Our target was the regulatory protein zeste from Ditrysia, or possibly one domain of it. The site was a largely helical surface, with hydrophobic side chains set among charged and polar ones.

The target sequence: MSDVSEDEAGDSGSPVREVRASRPSLAQLMEIISFMEEHPDLARRRKNAGLKIQAKHKKLWTKLAKLVNSVDGPKKTKPAWIKFWSDKRRSLILKQKQIEQGKLKSRLTPLQRKILVLCDYKFAQTGKFRGSVRRAPVNGDTFDDASKDGQYLTAAEQRQMKMINQLIDVMDEQSAAMTQLSEATLASSKALEQIADASYEQALAVDRVAGTFEGINASVNDIRNALLGIDYTMKRCYPATQQRQNIFS

We started from this 65-residue, two-helix minibinder: SELEDLIKSQKELLKEFDEEIEAIEKASDSGSSSAKRSRRKLSYAKDILTDSIERNEEALEEMES

Modelled complex:
Amino acid sequence: MSDVSEDEAGDSGSPVREVRASRPSLAQLMEIISFMEEHPDLARRRKNAGLKIQAKHKKLWTKLAKLVNSVDGPKKTKPAWIKFWSDKRRSLILKQKQIEQGKLKSRLTPLQRKILVLCDYKFAQTGKFRGSVRRAPVNGDTFDDASKDGQYLTAAEQRQMKMINQLIDVMDEQSAAMTQLSEATLASSKALEQIADASYEQALAVDRVAGTFEGINASVNDIRNALLGIDYTMKRCYPATQQRQNIFS
Amino acid sequence: SELEDLIKSQKELLKEFDEEIEAIEKASDSGSSSAKRSRRKLSYAKDILTDSIERNEEALEEMES
Repeated sequence: MSDVSEDEAGDSGSPVREVRASRPSLAQLMEIISFMEEHPDLARRRKNAGLKIQAKHKKLWTKLAKLVNSVDGPKKTKPAWIKFWSDKRRSLILKQKQIEQGKLKSRLTPLQRKILVLCDYKFAQTGKFRGSVRRAPVNGDTFDDASKDGQYLTAAEQRQMKMINQLIDVMDEQSAAMTQLSEATLASSKALEQIADASYEQALAVDRVAGTFEGINASVNDIRNALLGIDYTMKRCYPATQQRQNIFS
Repeated sequence: SELEDLIKSQKELLKEFDEEIEAIEKASDSGSSSAKRSRRKLSYAKDILTDSIERNEEALEEMES
């Protein structure tokens, strides 16, 4: 979910765009993608569409805009929904190419990948990692708005909406957990810096202690040499007073 | 262990999506356009949840190493 709305990061501050109420909800995005699976020609950019196909697509966009606007989320005009899809397609193609080139380390969410499949994007060869989304052939009926007015939901539809809301709640819990983990990681990193600083100060203190013992050892050696010198002088100057002059002991 | 609790909750919810998808497939109107749309959207939700579980399990492994 968070990757599905990545271009909508909610707290990006006050630039002239981004954090806005115009971001489609998860439920709206699912409706758009489901509609595009029923009408895959609409998902792809058509260069040589004849007048009959252009008229069909115009009617389909009218139906899609009405459908998406009936679901919780921001309401947009038909041209705005067309622009949304075009911009999303372009943005995801660019993102996927950057991932394939190694310039971007993230990976697409499942819905983002499904959008690219619907747009007939050819993924780079990665073997079993392609995760290509096989679409069951759905020869959908003509979409009938009269039976889908949205004012009356069946028990199954209500249960399914509840399950989608539960998913949203779980994704919010995941976001909170990731924030806590990030904060704990920063706290641990700072604590490690403090331990490293303390260890360095301890090493300096140990080195000073070692230097003190070296100085003590040198002083002891100086005392020993002085005593040896006194003993030598006494033996030369006072040979008759040798052992008995140990009175200063 | 908070991440482990979240993963457990996610897996329990994943079972509910699996059960609902199976119920739609066994229903007498399983071939209807409405049933197919519902199954598609539930499959989208299942994919999102599966991806989230995988990412959480990866994060848990990194914490243990």

Every structure and outcome here was computed, not measured. Each mutant was compared with the parent sequence, meaning the best design up to that point.

## Mutant 1: positions 17 and 41

We began with phenylalanine 17 to valine and lysine 41 to glutamate. Predicted affinity fell sharply, and the model could not place the binder reliably. Phe17 had rested against the target's Met163 and Leu167, while Lys41 paired with its Glu31. Valine has less reach and glutamate would face a like charge, so either could have hurt.

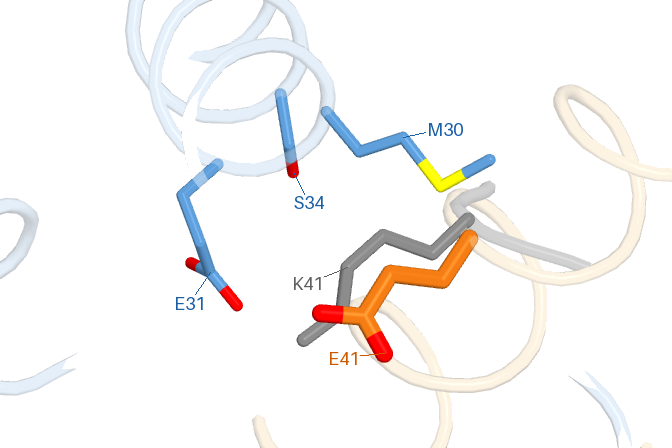
Lysine 41 to glutamate, overlaid on the parent pose near target Met30, Glu31 and Ser34, with the old side chain gray, the new orange and target residues blue. Dashes in these pictures mark polar contacts in a single prediction; the text counts only contacts that most of the models share.

## Mutant 2: positions 49 and 55

Leucine 49 to tyrosine with arginine 55 to phenylalanine yielded a binder predicted to grip far less firmly. Its position became uncertain. Leu49 had met the target's Leu167, where tyrosine may be too bulky. Removing Arg55 eliminated a like-charge pairing with target Arg107, but any relief was evidently insufficient.

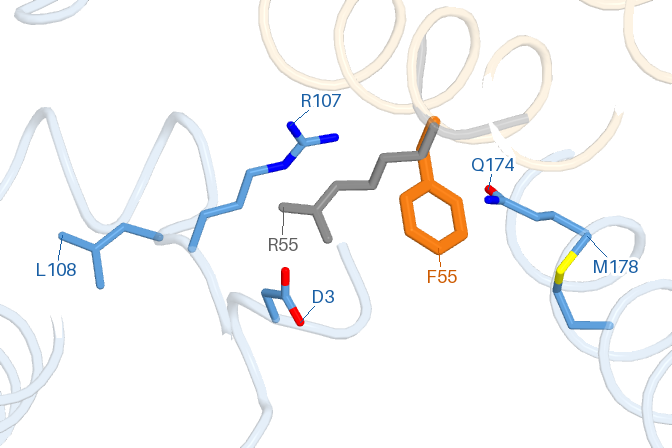
Arginine 55 to phenylalanine, overlaid on the parent pose near target Arg107, Leu108 and Gln174.

## Mutant 3: positions 24, 37 and 40

With isoleucine 24 to leucine, arginine 37 to alanine and arginine 40 to lysine, binding was expected to decrease greatly. No dependable pose emerged. Ile24 had only grazed the target's Gln160, but both arginines had formed salt bridges with its Glu38. Alanine drops the charge, and lysine may not reproduce Arg40's hydrogen bond to target Ser34.

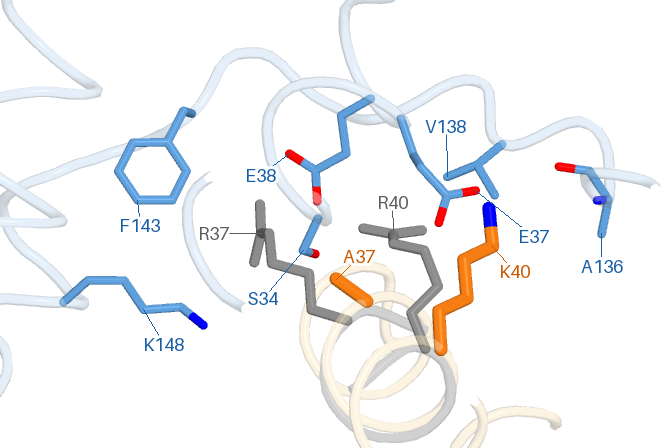
Arginine 40 to lysine and arginine 37 to alanine, overlaid on the parent pose near target Ser34, Glu37 and Glu38.

## Mutant 4: positions 40, 44 and 47

Next came arginine 40 to glycine, tyrosine 44 to glycine and aspartate 47 to isoleucine; computed affinity was far lower, with no settled placement. Tyr44 had nestled among the target's Met30, Ile33, Leu111 and Lys114, hydrogen bonding to Glu37 and the Ser34 backbone. The glycines stripped away that ring and Arg40's bonds, and may have loosened the helix. Asp47 had lain against target Pro110.

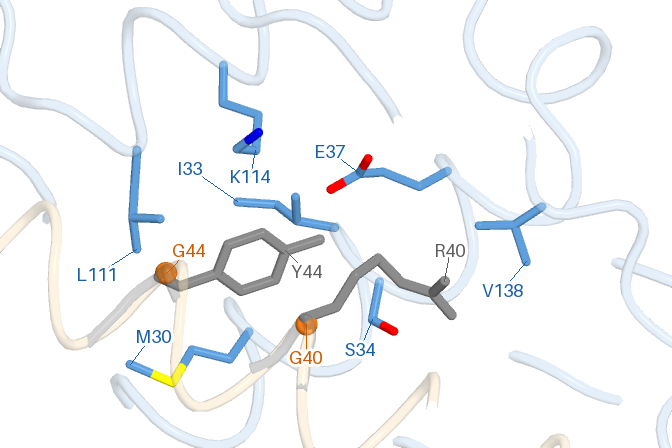
Tyrosine 44 and arginine 40 to glycine, overlaid on the parent pose near target Met30, Ser34, Glu37 and Leu111.

## Mutant 5: positions 6 and 17

For leucine 6 to alanine with phenylalanine 17 to leucine, predicted affinity dropped steeply. The pose was again unreliable. Leu6 had leaned on the target's Glu173 and Gln174, and Phe17 on its Met163 and Leu167. Shrinking both probably left the first helix poorly supported.

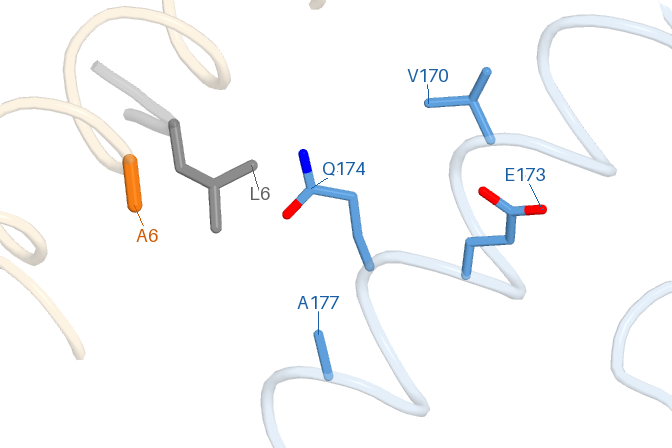
Leucine 6 to alanine, near target Val170, Glu173 and Gln174.

## Mutant 6: positions 40 and 51

Arginine 40 to histidine plus aspartate 51 to asparagine gave a much weaker predicted grip and no clear docking position. Histidine is shorter than arginine and mostly neutral, a poor partner for the target's Glu38. Asparagine kept the shape that had met target Pro110, although losing the charge may also have mattered.

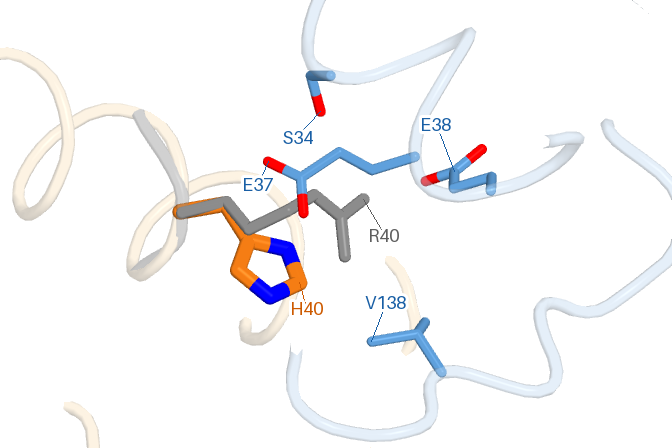
Arginine 40 to histidine, overlaid on the parent pose near target Ser34, Glu37 and Glu38.

## Mutant 7: positions 17, 20 and 44

Once phenylalanine 17 to leucine, glutamate 20 to isoleucine and tyrosine 44 to serine were combined, expected binding plunged. The model found no convincing arrangement. Glu20 had formed a salt bridge with the target's Arg159 and a hydrogen bond with its Gln160, neither possible for isoleucine. Both aromatic rings went too, so the loss cannot be assigned to one substitution.

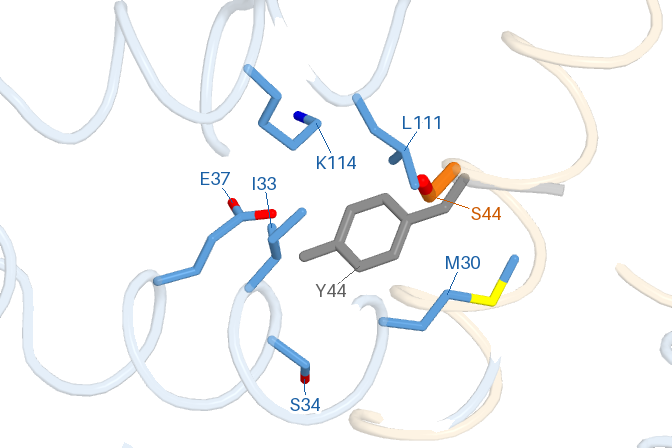
Tyrosine 44 to serine, overlaid on the parent pose near target Met30, Ile33, Glu37 and Leu111.

## Mutant 8: positions 20 and 47

Then came glutamate 20 to leucine and aspartate 47 to serine; modelled affinity decreased heavily, leaving the pose in doubt. Leucine could not replace Glu20's polar bonds to the target's Arg159 and Gln160, and serine offered less surface to its Pro110. Either might explain the decline.

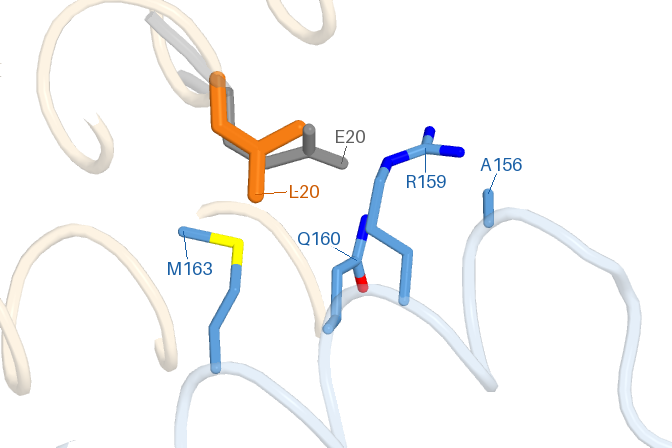
Glutamate 20 to leucine, overlaid on the parent pose near target Arg159, Gln160 and Met163.

## Mutant 9: positions 20 and 56

Predicted affinity went down for glutamate 20 to asparagine with asparagine 56 to tyrosine. The binder adopted a different pose, in which the shorter, neutral Asn20 made no lasting contact. Tyr56 still hydrogen bonded to the target's Gln174 and also reached its Val170 and Met171, but that apparently did not compensate.

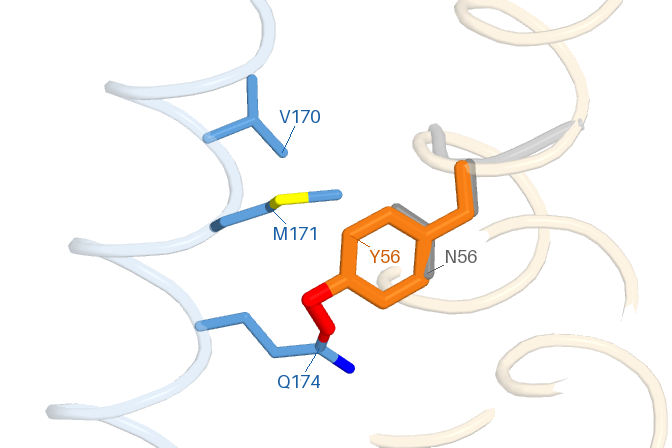
Asparagine 56 to tyrosine, with the parent overlaid on the new pose near target Val170, Met171 and Gln174.

## Mutant 10: positions 17, 44 and 56

Phenylalanine 17 to leucine, tyrosine 44 to leucine and asparagine 56 to glutamate produced a binder predicted to hold less firmly. Leu17 kept the target's Met163 but lost Leu167. Leu44 kept Met30, Ile33 and Lys114 but lost Leu111 and the tyrosine's hydrogen bonds. Glu56 touched target Gln174 without hydrogen bonding, and the binder's Arg40 lost its bond to Ser34. The leucines seemed only partial replacements for the rings.

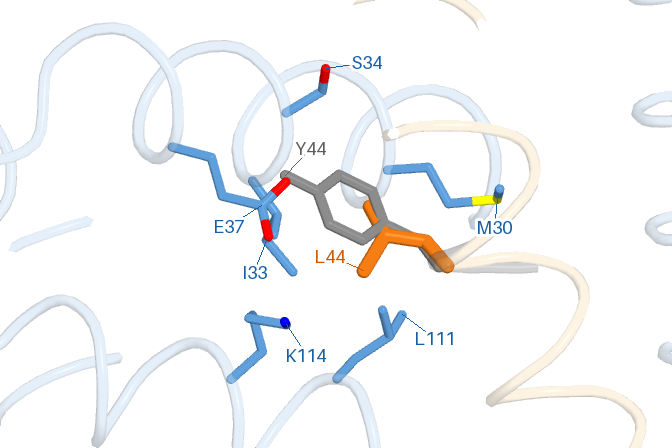
Tyrosine 44 to leucine, near target Met30, Ile33, Glu37 and Lys114.

## Mutant 11: positions 2 and 52

With glutamate 2 to glutamine and serine 52 to alanine, binding was expected to increase. Position 2 only brushed the target's Gln180, before and after. Ala52 stayed against target Met171 and gave up serine's hydrogen bond to Gln174, which now bonded to the binder's Gln10. Alanine favors helices and may better suit a methionine neighbor, though its effect was not isolated. Both substitutions entered the parent sequence.

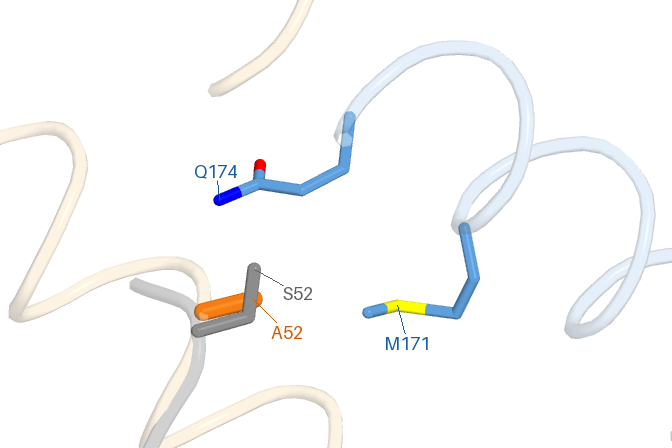
Serine 52 to alanine, near target Met171 and Gln174.

## Mutant 12: positions 44 and 55

We then tried tyrosine 44 to glutamate and arginine 55 to glutamate; predicted affinity was much reduced, and no trustworthy pose remained. Glu55 might have complemented the target's Arg107. Glu44, however, would put a negative charge among hydrophobic target residues and beside Glu37, plausibly outweighing any benefit.

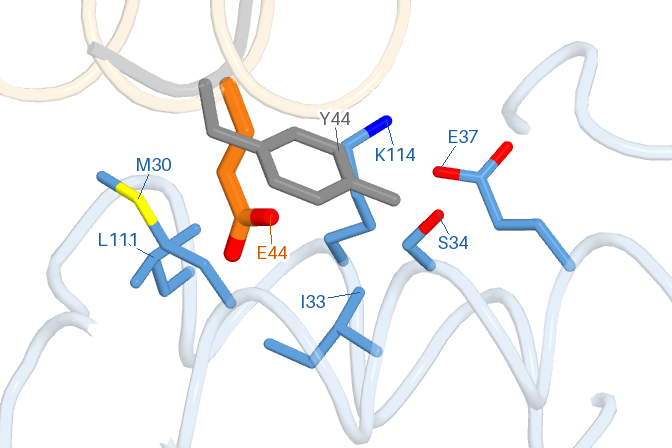
Tyrosine 44 to glutamate, overlaid on the parent pose near target Met30, Ile33, Glu37 and Leu111.

## Mutant 13: positions 9, 33 and 45

For serine 9 to lysine, serine 33 to proline and alanine 45 to glycine, predicted affinity went up. Lys9 reached the target's Glu173, making a salt bridge where serine had no regular partner. Pro33 stayed clear of the target, and Gly45 still skimmed its Met30 and Leu167 but no longer Ile164. The salt bridge is the most visible explanation, although it was never tested alone. All three were carried forward.

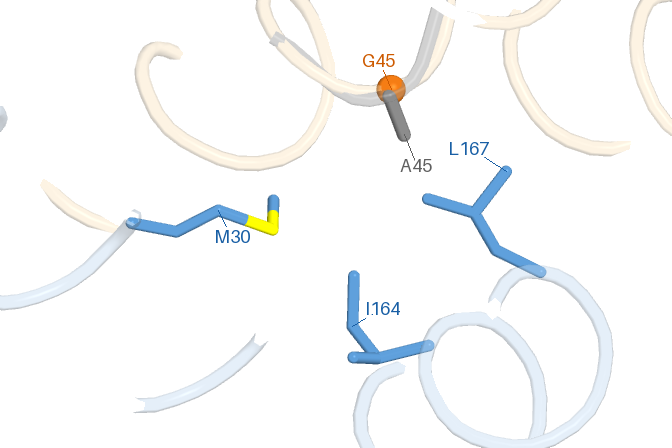
Alanine 45 to glycine, near target Met30, Ile164 and Leu167.

## Mutant 14: positions 24, 30 and 61

Isoleucine 24 to valine, serine 30 to alanine and glutamate 61 to lysine yielded a binder predicted to grip about as firmly as the parent sequence. Position 24 still just grazed the target's Gln160, and the other two stayed off the interface. A salt bridge appeared between binder Asp51 and target Arg107, without evident benefit. The parent sequence was retained.

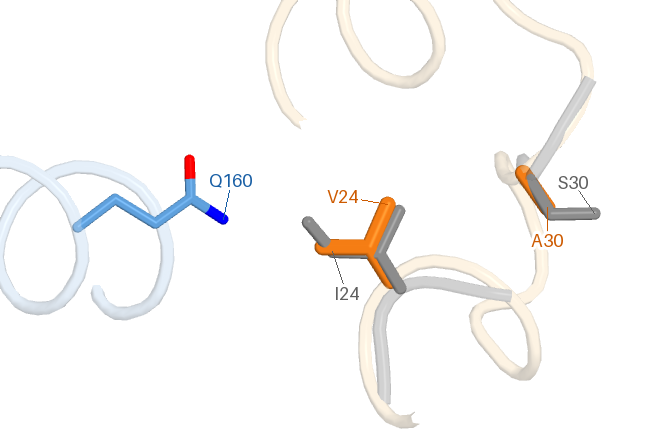
Isoleucine 24 to valine and serine 30 to alanine, with target Gln160.

## Mutant 15: positions 24 and 59

With isoleucine 24 to valine and alanine 59 to isoleucine, expected binding stayed roughly level. Val24 remained marginal. Ala59 had scarcely reached the target's Leu181, whereas isoleucine settled against both Met178 and Leu181. The contacts do not explain why this brought no gain, and neither substitution was kept.

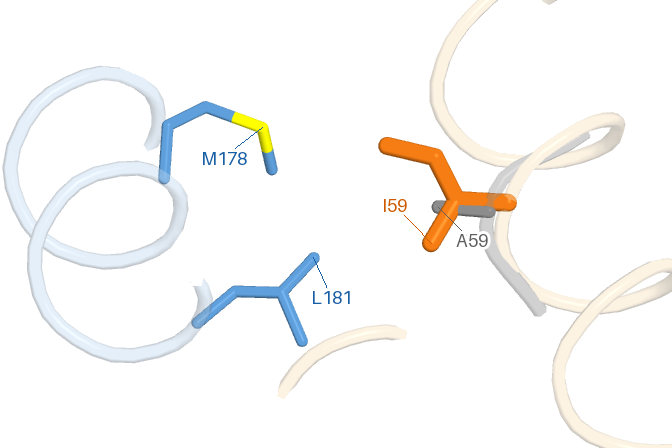
Alanine 59 to isoleucine, near target Met178 and Leu181.

## Mutant 16: positions 30 and 59

Here we paired serine 30 to alanine with alanine 59 to isoleucine; computed affinity about matched the parent sequence, which stayed in place. Ala30, in the binder's loop, remained away from the target. Ile59 again met the target's Met178 and Leu181, suggesting that extra packing at this edge adds little.

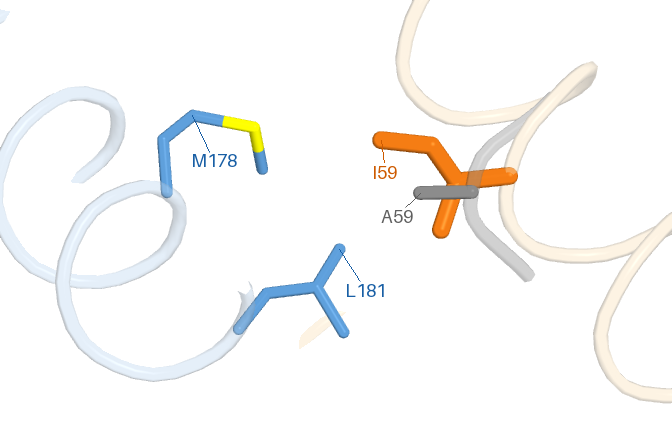
Alanine 59 to isoleucine, again beside target Met178 and Leu181.

## What this target wants

The best design was mutant 13, with a confidently modelled interface and far stronger predicted binding than the start. It carried glutamate 2 to glutamine, serine 9 to lysine, serine 33 to proline, alanine 45 to glycine and serine 52 to alanine.

Its sequence: SQLEDLIKKQKELLKEFDEEIEAIEKASDSGSPSAKRSRRKLSYGKDILTDAIERNEEALEEMES

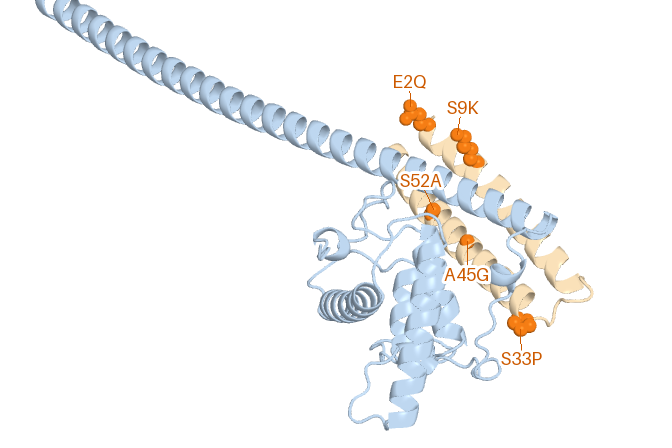
The final complex, with the target pale blue, the binder pale orange and side chains changed from the start as orange spheres.

Because substitutions always came in groups, lessons about single positions remain inferences. The predictions favored a hydrophobic center with aromatic anchors: binder Phe17 against the target's Met163, Ile164 and Leu167, and binder Tyr44 supplying both a ring and hydrogen bonds near its Met30, Ser34 and Glu37. The binder's Leu6, Leu13, Ile48 and Leu49 completed the packing, with a small alanine at 52.

Around that center, they favored complementary charges: binder Glu20 with target Arg159, Arg37 and Arg40 with Glu38, Lys41 with Glu31, and Lys9 with Glu173. The binder's Gln10 and Asn56 supplied hydrogen bonds to target Gln174.

The predictions argued against shrinking the aromatic anchors, replacing Glu20 or Arg40, or placing acids at binder positions 41 and 44. Conservative changes at the fringe, and added bulk at 59, made little predicted difference.